The target is a transcriptional regulator LacI/GalR-like sensor domain-containing protein from an unclassified Streptomyces, possibly a single domain of it.

Target sequence: MLGSFTDAVVAGRIDAALVHNDHDAIVLLQRLRARGVRVPDDCALVAYDDEVAALADVPLSAVAPPKRAVGVAAVDLIARRLAEPGRARHRVTILPELRVRGSSG

Starting minibinder: MEYFEGGIFVGRKGKKFAFASIEEDIDEETGKPTYSINKVLVLDLRKKEVERMIEVEEENLTEEEAEERRDELVEEYLQ

Predicted structure:
Amino acid sequence: MLGSFTDAVVAGRIDAALVHNDHDAIVLLQRLRARGVRVPDDCALVAYDDEVAALADVPLSAVAPPKRAVGVAAVDLIARRLAEPGRARHRVTILPELRVRGSSG
Amino acid sequence: MEYFEGGIFVGRKGKKFAFASIEEDIDEETGKPTYSINKVLVLDLRKKEVERMIEVEEENLTEEEAEERRDELVEEYLQ
Repeated sequence: MLGSFTDAVVAGRIDAALVHNDHDAIVLLQRLRARGVRVPDDCALVAYDDEVAALADVPLSAVAPPKRAVGVAAVDLIARRLAEPGRARHRVTILPELRVRGSSG
Repeated sequence: MEYFEGGIFVGRKGKKFAFASIEEDIDEETGKPTYSINKVLVLDLRKKEVERMIEVEEENLTEEEAEERRDELVEEYLQ
């Protein structure tokens, strides 16, 4: 529960969190600050996705999944070929991008 | 979902952060929640990079088992 997480932060048991989407991360940021928690000083906050994370009062660091840089058909072909048995054994690891802002220092 | 989704607990080792995702589903037979852990993310905030993304295949966990495994995995990958 968000309240239980906030209590753990206030008690010093948790000092960083990744929130599963950036809209919820903004709500959590507001809740933490209402409790006197300083972000990032007391608790670092990172959002998964980067749709609105930069617009928060303390701009949120975000883990942004990679966007398809090429056309849909070409990207779809690459993803399917890499996932197929013969080619899936040599997986292309595409790591998400980390965009560091004020919420994680 | 509740705070145990989306990486509520993280490791605290300077500028290196680790998160383990817990996903909730419903067991068709019982109608009760069942949990899986699919992924651990390790972030390096100094380098501004996702350092690692580790695929973990732990399924059919109870809530308590998932919380224990999340904590163990986070601690392991912060070493």

All structures and binding effects here are computed, not measured, and may be mistaken.

The first mutant carries Phe19Tyr, Leu41Asp and Glu51Arg. In the starting binder, which is the initial baseline, Phe19 rests on target Ala17 and Leu18, Leu41 meets target Tyr48, and Glu51 grazes target Leu95. The mutant comes out behind in the prediction, with no reliable binding mode. A hydroxyl and a charge at formerly hydrophobic contacts may be costly to bury.

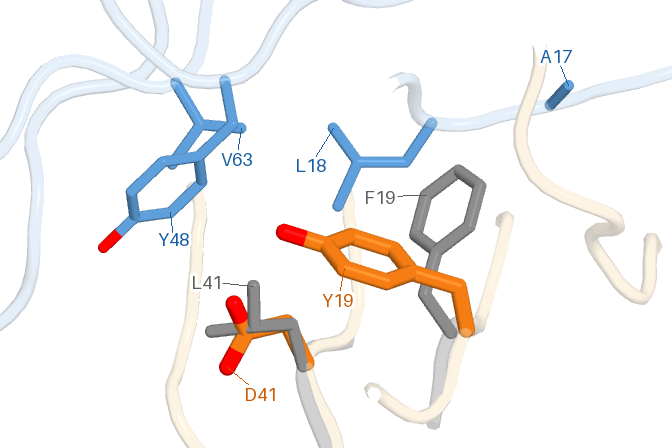
Phe19Tyr and Leu41Asp are overlaid on the baseline pose near target Ala17, Leu18, Tyr48 and Val63, with old side chains gray, new ones orange and target residues blue. Throughout, dashed lines are the polar contacts of just the one model drawn; some don't hold up in repeat predictions, and the text doesn't count them.

Arg12Asn, Glu49Phe and Val50Lys come next. Arg12 lightly touches target Arg13 and Asp15, Glu49 brushes target Leu98, and Val50 lies against target Leu95 and Pro96. The calculation disfavors the combination and cannot place it with confidence. Lysine may suit that nonpolar patch poorly.

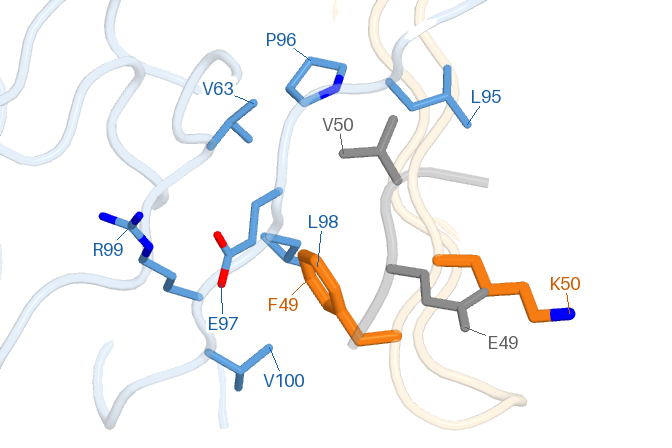
Glu49Phe and Val50Lys are overlaid on the baseline pose beside target Val63 and Leu95 through Val100.

Glu2Tyr and Glu49Leu replace residues that skim target Met1 and Leu98, respectively, while Val50Phe enlarges the side chain on target Leu95 and Pro96. The set is predicted to be deleterious. Its placement is too uncertain for contacts to explain why.

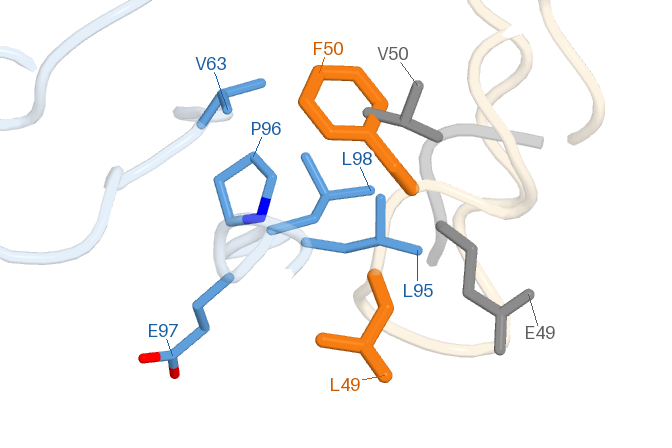
Val50Phe and Glu49Leu are shown with target Val63 and Leu95 through Leu98.

Ile8Met and Val10Gly alter the binder's first strand, where Ile8 contacts target Phe5 and Val10 hardly reaches target Ala16. The pair is expected to enhance affinity and becomes the baseline. Met8 packs against target Leu18, and backbone hydrogen bonds now join Met8 to that leucine and Gly10 to target Ala16. Binder Phe9 settles on target Phe5 and Ile14, although Leu41 leaves target Tyr48. Removing the valine side chain plausibly lets the binder and target strands pair as a sheet.

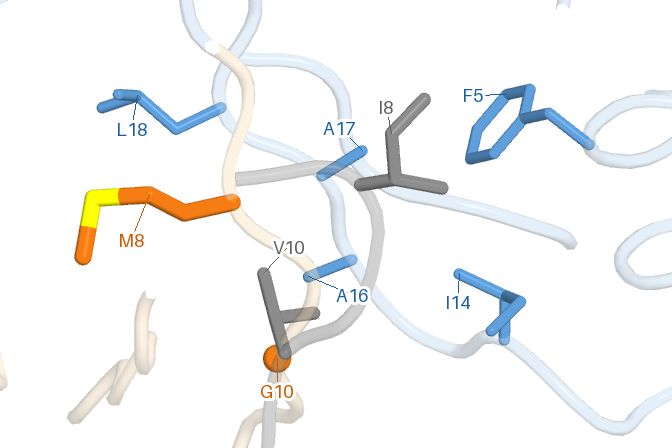
Ile8Met and Val10Gly appear with target Phe5, Ile14, Ala16, Ala17 and Leu18.

Glu5Pro changes a loop residue with no persistent target contact, and Gly7Ile adds a side chain where glycine grazes target Leu18 and His20. The predicted effect is neutral, so neither is kept. Pro5 meets target Met1 and Ile7 meets target Phe5, but the added packing brings no evident net gain.

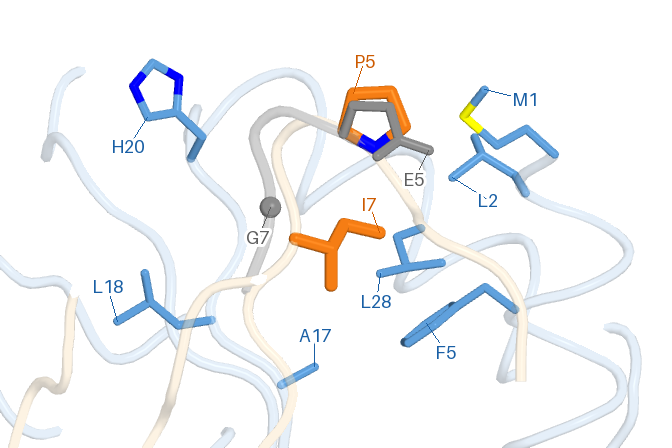
Gly7Ile and Glu5Pro are drawn with target Met1, Phe5, Leu18, His20 and Leu28.

In the Gly11Lys, Leu41Ile mutant, both original residues make marginal contacts, Gly11 with target Asp15 and Ala16, and Leu41 with target Leu18 and Val63. It comes out about level in the prediction, and the baseline stands. Lys11 hydrogen-bonds to the backbone of target Gly12 and lies along Arg13 to Asp15, while Ile41 rests on target Leu18. The cost of ordering a flexible lysine may offset these additions.

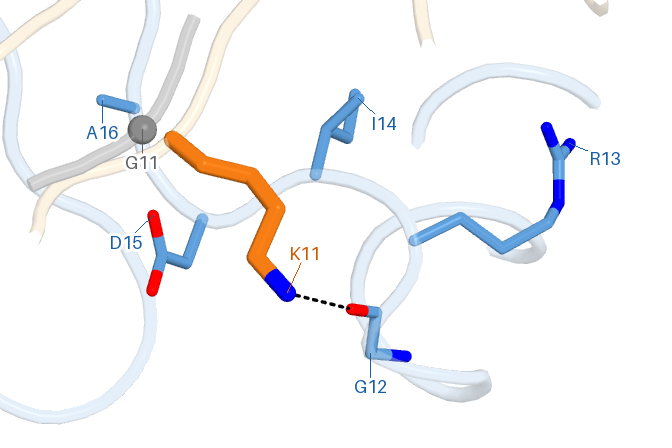
Gly11Lys is shown beside target Gly12 through Ala16.

Phe9Leu and Leu45Met exchange one hydrophobic residue for another. Phe9 sits against target Phe5, Ile14 and Ala17, and Leu45 against target Leu98, Val100 and Ser104. The calculation favors this mutant, and both substitutions are carried forward. Each new side chain keeps the same partners, so the contacts leave the gain unexplained, though a better fit of shape is possible.

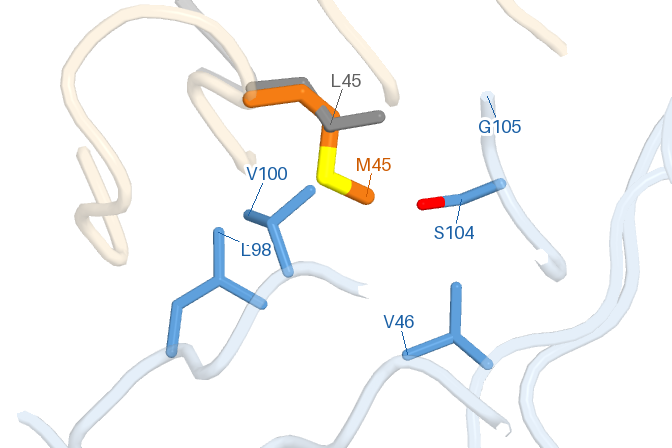
Leu45Met appears with target Val46, Leu98, Val100, Ser104 and Gly105.

Gly7Ile and Leu41Ile return, now with Asn38Gly. Gly7 grazes target Leu18 and His20, Leu41 just reaches target Leu18, and Asn38 has no lasting contact. Together they are predicted to be beneficial and form the new baseline. Ile7 packs on target Phe5 and Leu28, as binder Leu9 loses that phenylalanine. Ile41 lies on target Leu18, and Gly38 stays clear of the target. Fuller hydrophobic coverage may help, but both isoleucines appeared earlier in neutral mutants, so no single substitution can be credited.

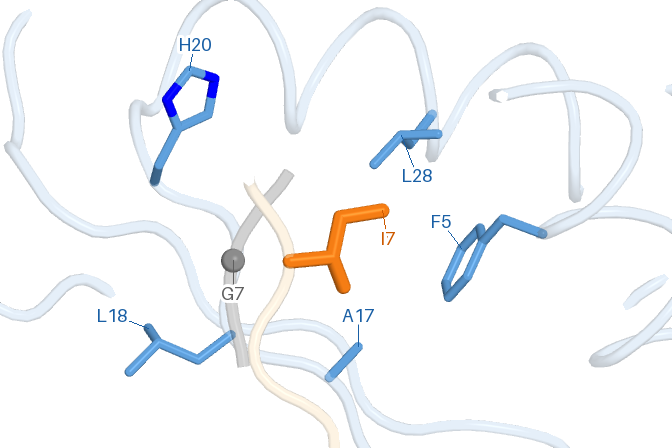
Gly7Ile is drawn with target Phe5, Ala17, Leu18, His20 and Leu28.

Phe17Trp and Phe19Ile modify the binder's second strand. Phe17 covers target Ala16, Ala44 and Ser104, and Phe19 spans target Ala16 to Leu18. A large reduction in affinity is expected. Trp17 additionally reaches target Val46, but Ile19 retains only target Leu18, and binder Arg12 loses part of its hold on target Asp15. The small alanines may be covered best by flat rings of the original size.

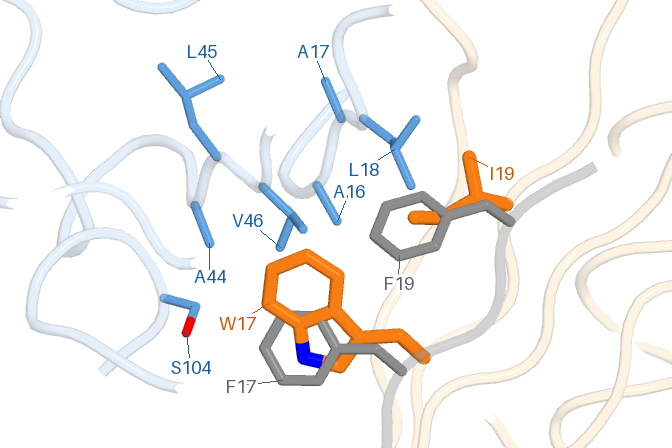
Phe17Trp and Phe19Ile are shown with target Ala16 to Leu18, Ala44 to Val46, and Ser104.

Met8Leu, Arg12His and Val50Tyr are tested together. Met8 lies on target Leu18 and Val50 on target Pro96. Arg12 forms a salt bridge with target Asp15, hydrogen-bonds to the target backbone at Asp15 and Pro40, and leans on target Ala44. The mutant falls far behind in the prediction. Leu8 keeps its backbone bond but loses its packing, His12 makes no stable contact, and Tyr50 adds target Val63. Histidine, shorter and mostly uncharged, probably cannot replace the arginine.

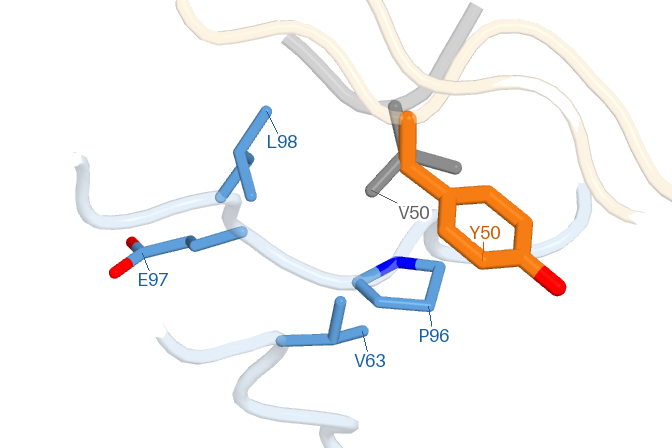
Val50Tyr appears beside target Val63, Pro96, Glu97 and Leu98.

Glu5Ser and Phe19Trp replace a residue that brushes target Met1 and the ring over target Ala16 to Leu18. The calculation strongly disfavors them. Ser5 has no regular partner, and Trp19 extends to target Val46. Elsewhere, binder Glu2 loses its salt bridge to target Arg13, and binder Phe4 leaves target Ser4 and Phe5. The larger ring may disturb how the binder sits.

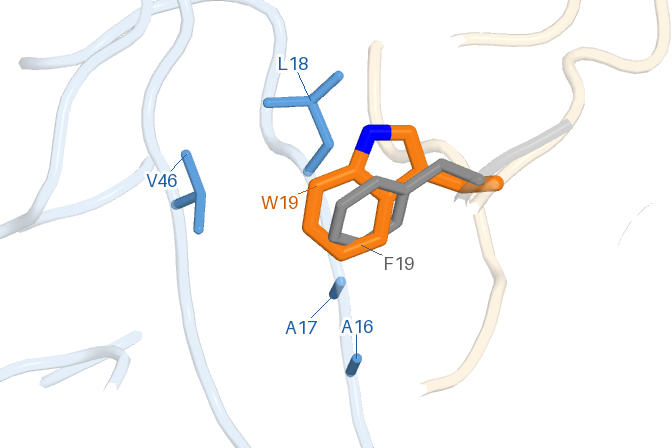
Phe19Trp is drawn against target Ala16, Ala17, Leu18 and Val46.

Glu5Lys reverses a charge near target Met1, while Arg12Gln neutralizes the partner of target Asp15 and Pro40. The pair is predicted to be highly deleterious. Lys5 finds no steady contact, Gln12 only skims target Asp15 and Ala44, and the salt bridge from binder Glu2 also disappears. As with histidine, position 12 seems to miss arginine's reach and charge.

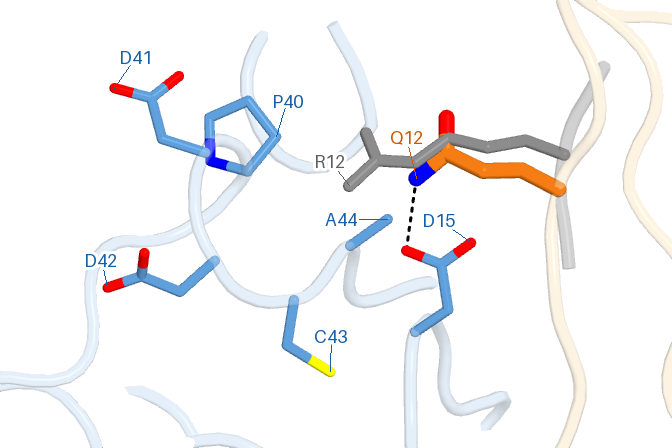
Arg12Gln is shown with target Asp15 and Pro40 through Ala44.

Leu9Phe and Gly10Val restore the starting residues where Leu9 touches target Ile14 and Gly10 pairs with the backbone of target Ala16. Affinity is expected to drop sharply. The binder shifts, with Phe9 now hydrogen-bonded to the backbone of target Leu18 and Val10 against target Phe5 and Ile14. The strand appears to slip by one residue, perhaps because the original register leaves no room for valine.

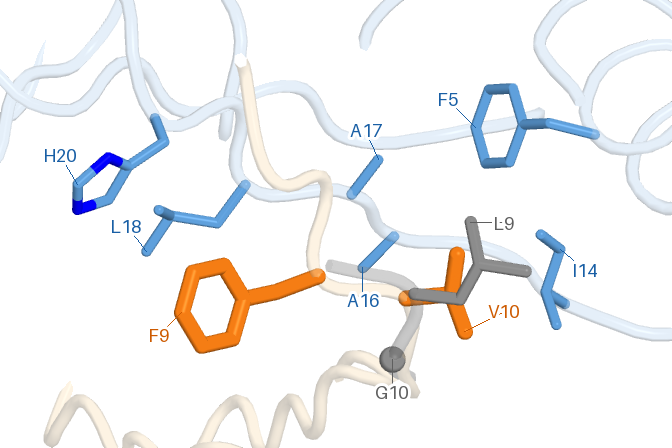
Leu9Phe and Gly10Val appear with target Phe5, Ile14, Ala16 to Leu18, and His20, with the old binder overlaid on the new pose.

Another mutant combines Gly6Glu, Met8Tyr and Asp44Leu. Gly6 and Met8 form backbone hydrogen bonds with target His20 and Leu18, respectively, Met8 also packs on that leucine, and Asp44 grazes target Leu98. The prediction puts it well behind. These contacts all survive, but binder Glu2 leaves target Arg13 and binder Phe4 leaves target Ser4 and Phe5. Replacing a flexible glycine could strain the N-terminal loop.

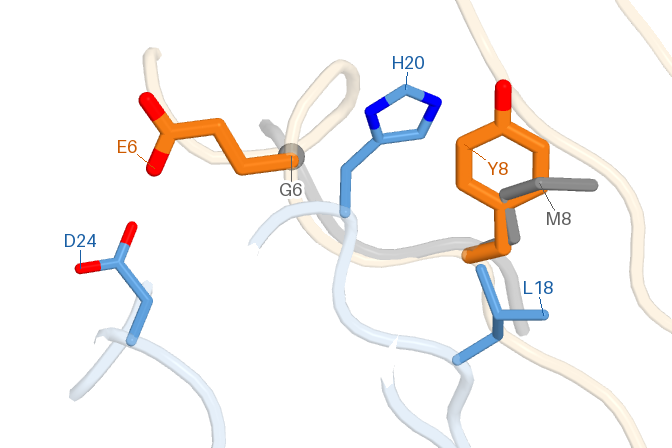
Met8Tyr and Gly6Glu are drawn with target Leu18, His20 and Asp24.

Met8Val and Phe19Leu shrink side chains that both contact target Leu18, with Phe19 also covering target Ala16 and Ala17. This mutant is heavily disfavored by the calculation. Val8 keeps only the backbone bond, Leu19 retains its partners, and the same N-terminal contacts are lost. Valine is probably too short to pack as methionine does.

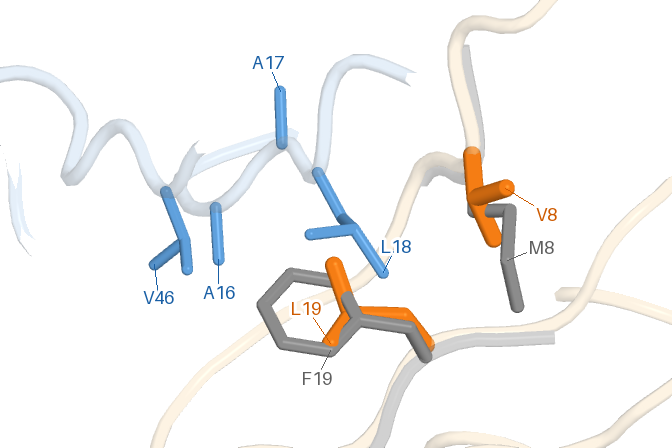
Phe19Leu and Met8Val are shown with target Ala16 to Leu18 and Val46.

Phe17Asn replaces the ring on target Ala16, Ala44 and Ser104, and Asp44Met alters a slight contact with target Leu98. The predicted effect is severely deleterious. Asn17 disengages, Met44 remains peripheral, and the binder moves, separating its Met45 from target Ser104. A small polar residue likely leaves this largely nonpolar patch uncovered.

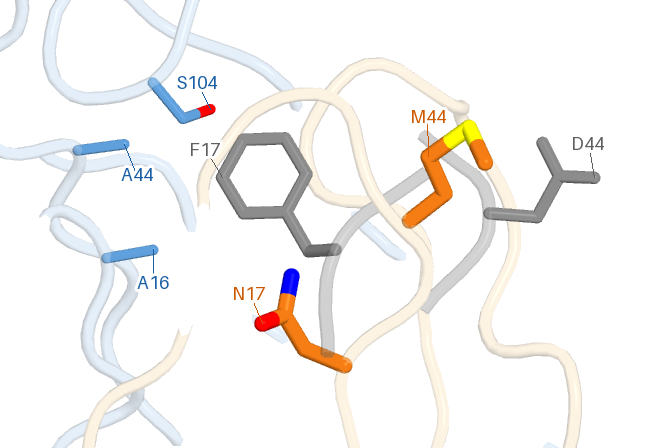
Phe17Asn and Asp44Met appear with target Ala16, Ala44 and Ser104.

Phe19Tyr, over target Ala16 to Leu18, is now paired with Leu43Met, whose leucine sits on target Val63 and Leu98. The substitutions are expected to reduce affinity greatly. Tyr19 keeps its partners and Met43 adds target Leu18 and Val46, yet binder Glu2, Phe4 and Ile7 lose target Arg13, Ser4 and Phe5, respectively. The local contacts do not explain the result, although burying a hydroxyl may be costly.

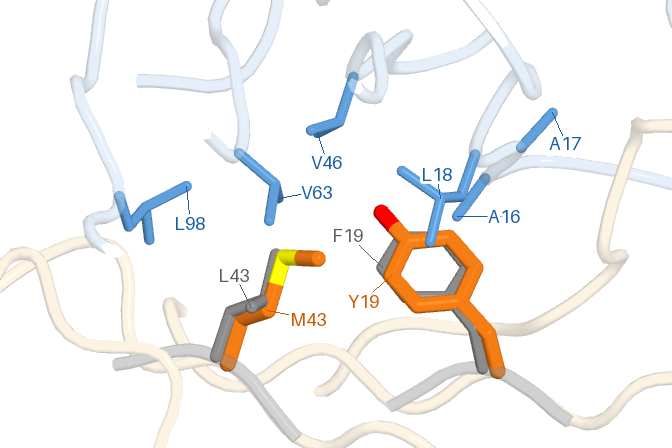
Phe19Tyr and Leu43Met are drawn with target Ala16 to Leu18, Val46, Val63 and Leu98.

Gly10Trp and Arg12Phe put aromatic residues at the backbone link to target Ala16 and the salt bridge to target Asp15. The mutant trails by a wide margin in the prediction. The strand slides by two residues, pairing Met8 with target His20, Trp10 with target Leu18, and Phe12 with target Asp15 and Ala16. Bulk at position 10 again seems incompatible with the baseline register, and phenylalanine cannot form the salt bridge.

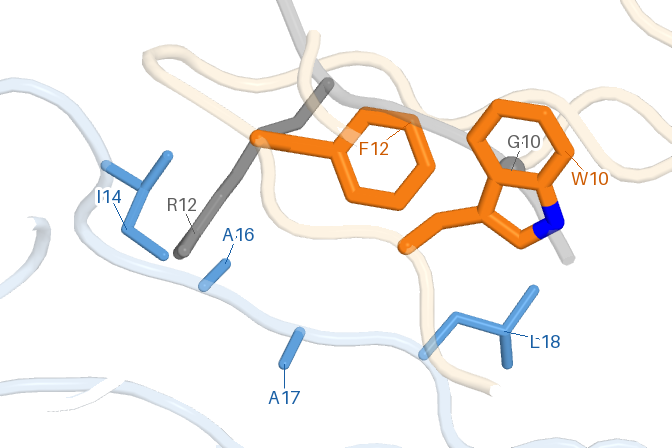
Arg12Phe and Gly10Trp are shown with target Ile14 and Ala16 to Leu18, with the old binder overlaid on the new pose.

Phe4Val trims a ring nestled among target Ser4, Phe5, Ala8 and Ile14, while Gly10Leu adds a side chain opposite target Ala16. The calculation disfavors the pair by a large margin. The binder is displaced, Val4 merely brushes target Met1, and Leu10 turns toward target Phe5 and Ile14, as Val10 did. Lost aromatic packing and disrupted strand pairing may both contribute.

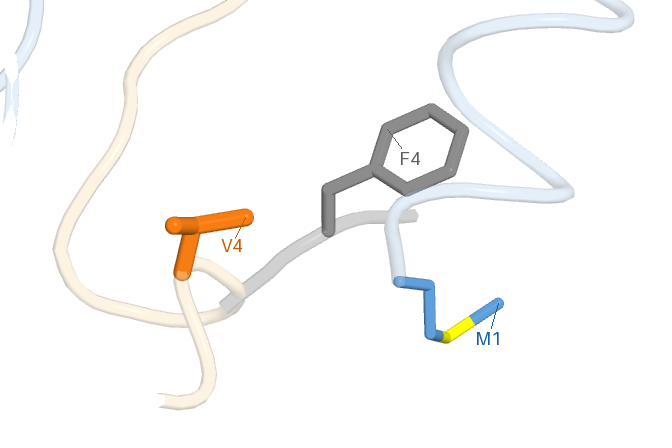
Phe4Val appears near target Met1, with the old binder overlaid on the new pose.

The best design overall carries Gly7Ile, Ile8Met, Phe9Leu, Val10Gly, Asn38Gly, Leu41Ile and Leu45Met. It comes out far ahead of the starting binder in the prediction, with a confidently modelled interface.

Final sequence: MEYFEGIMLGGRKGKKFAFASIEEDIDEETGKPTYSIGKVIVLDMRKKEVERMIEVEEENLTEEEAEERRDELVEEYLQ

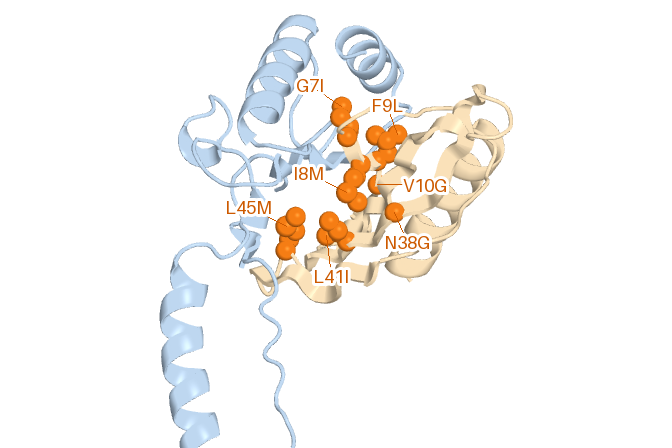
The final complex is shown with the target pale blue, the binder pale orange and the side chains that differ from the start as orange spheres.

For this target, the predictions favor a binder strand whose Gly6, Met8 and Gly10 pair through their backbones with target His20, Leu18 and Ala16. Position 10 appears to need glycine, position 8 a long, unbranched hydrophobic side chain, and position 12 an arginine to engage target Asp15 and Pro40. Binder Phe4, Ile7 and Leu9 cover the nonpolar surface around target Phe5, Ile14 and Leu28, and Glu2 pairs with target Arg13. Phenylalanines are favored at binder positions 17 and 19, over target Ala16 to Leu18 and Ala44. Medium-sized hydrophobic residues at 41, 43, 45, 50 and 53 cover target Leu18, Val63, Pro96, Leu98 and Val100.

The calculations argue against a side chain at position 10, loss of Arg12, resized or more polar residues at 17 and 19, and charged or aromatic residues at 50. Extra contacts alone do not ensure a predicted gain. Because every mutant combines substitutions, these preferences for individual positions remain inferences.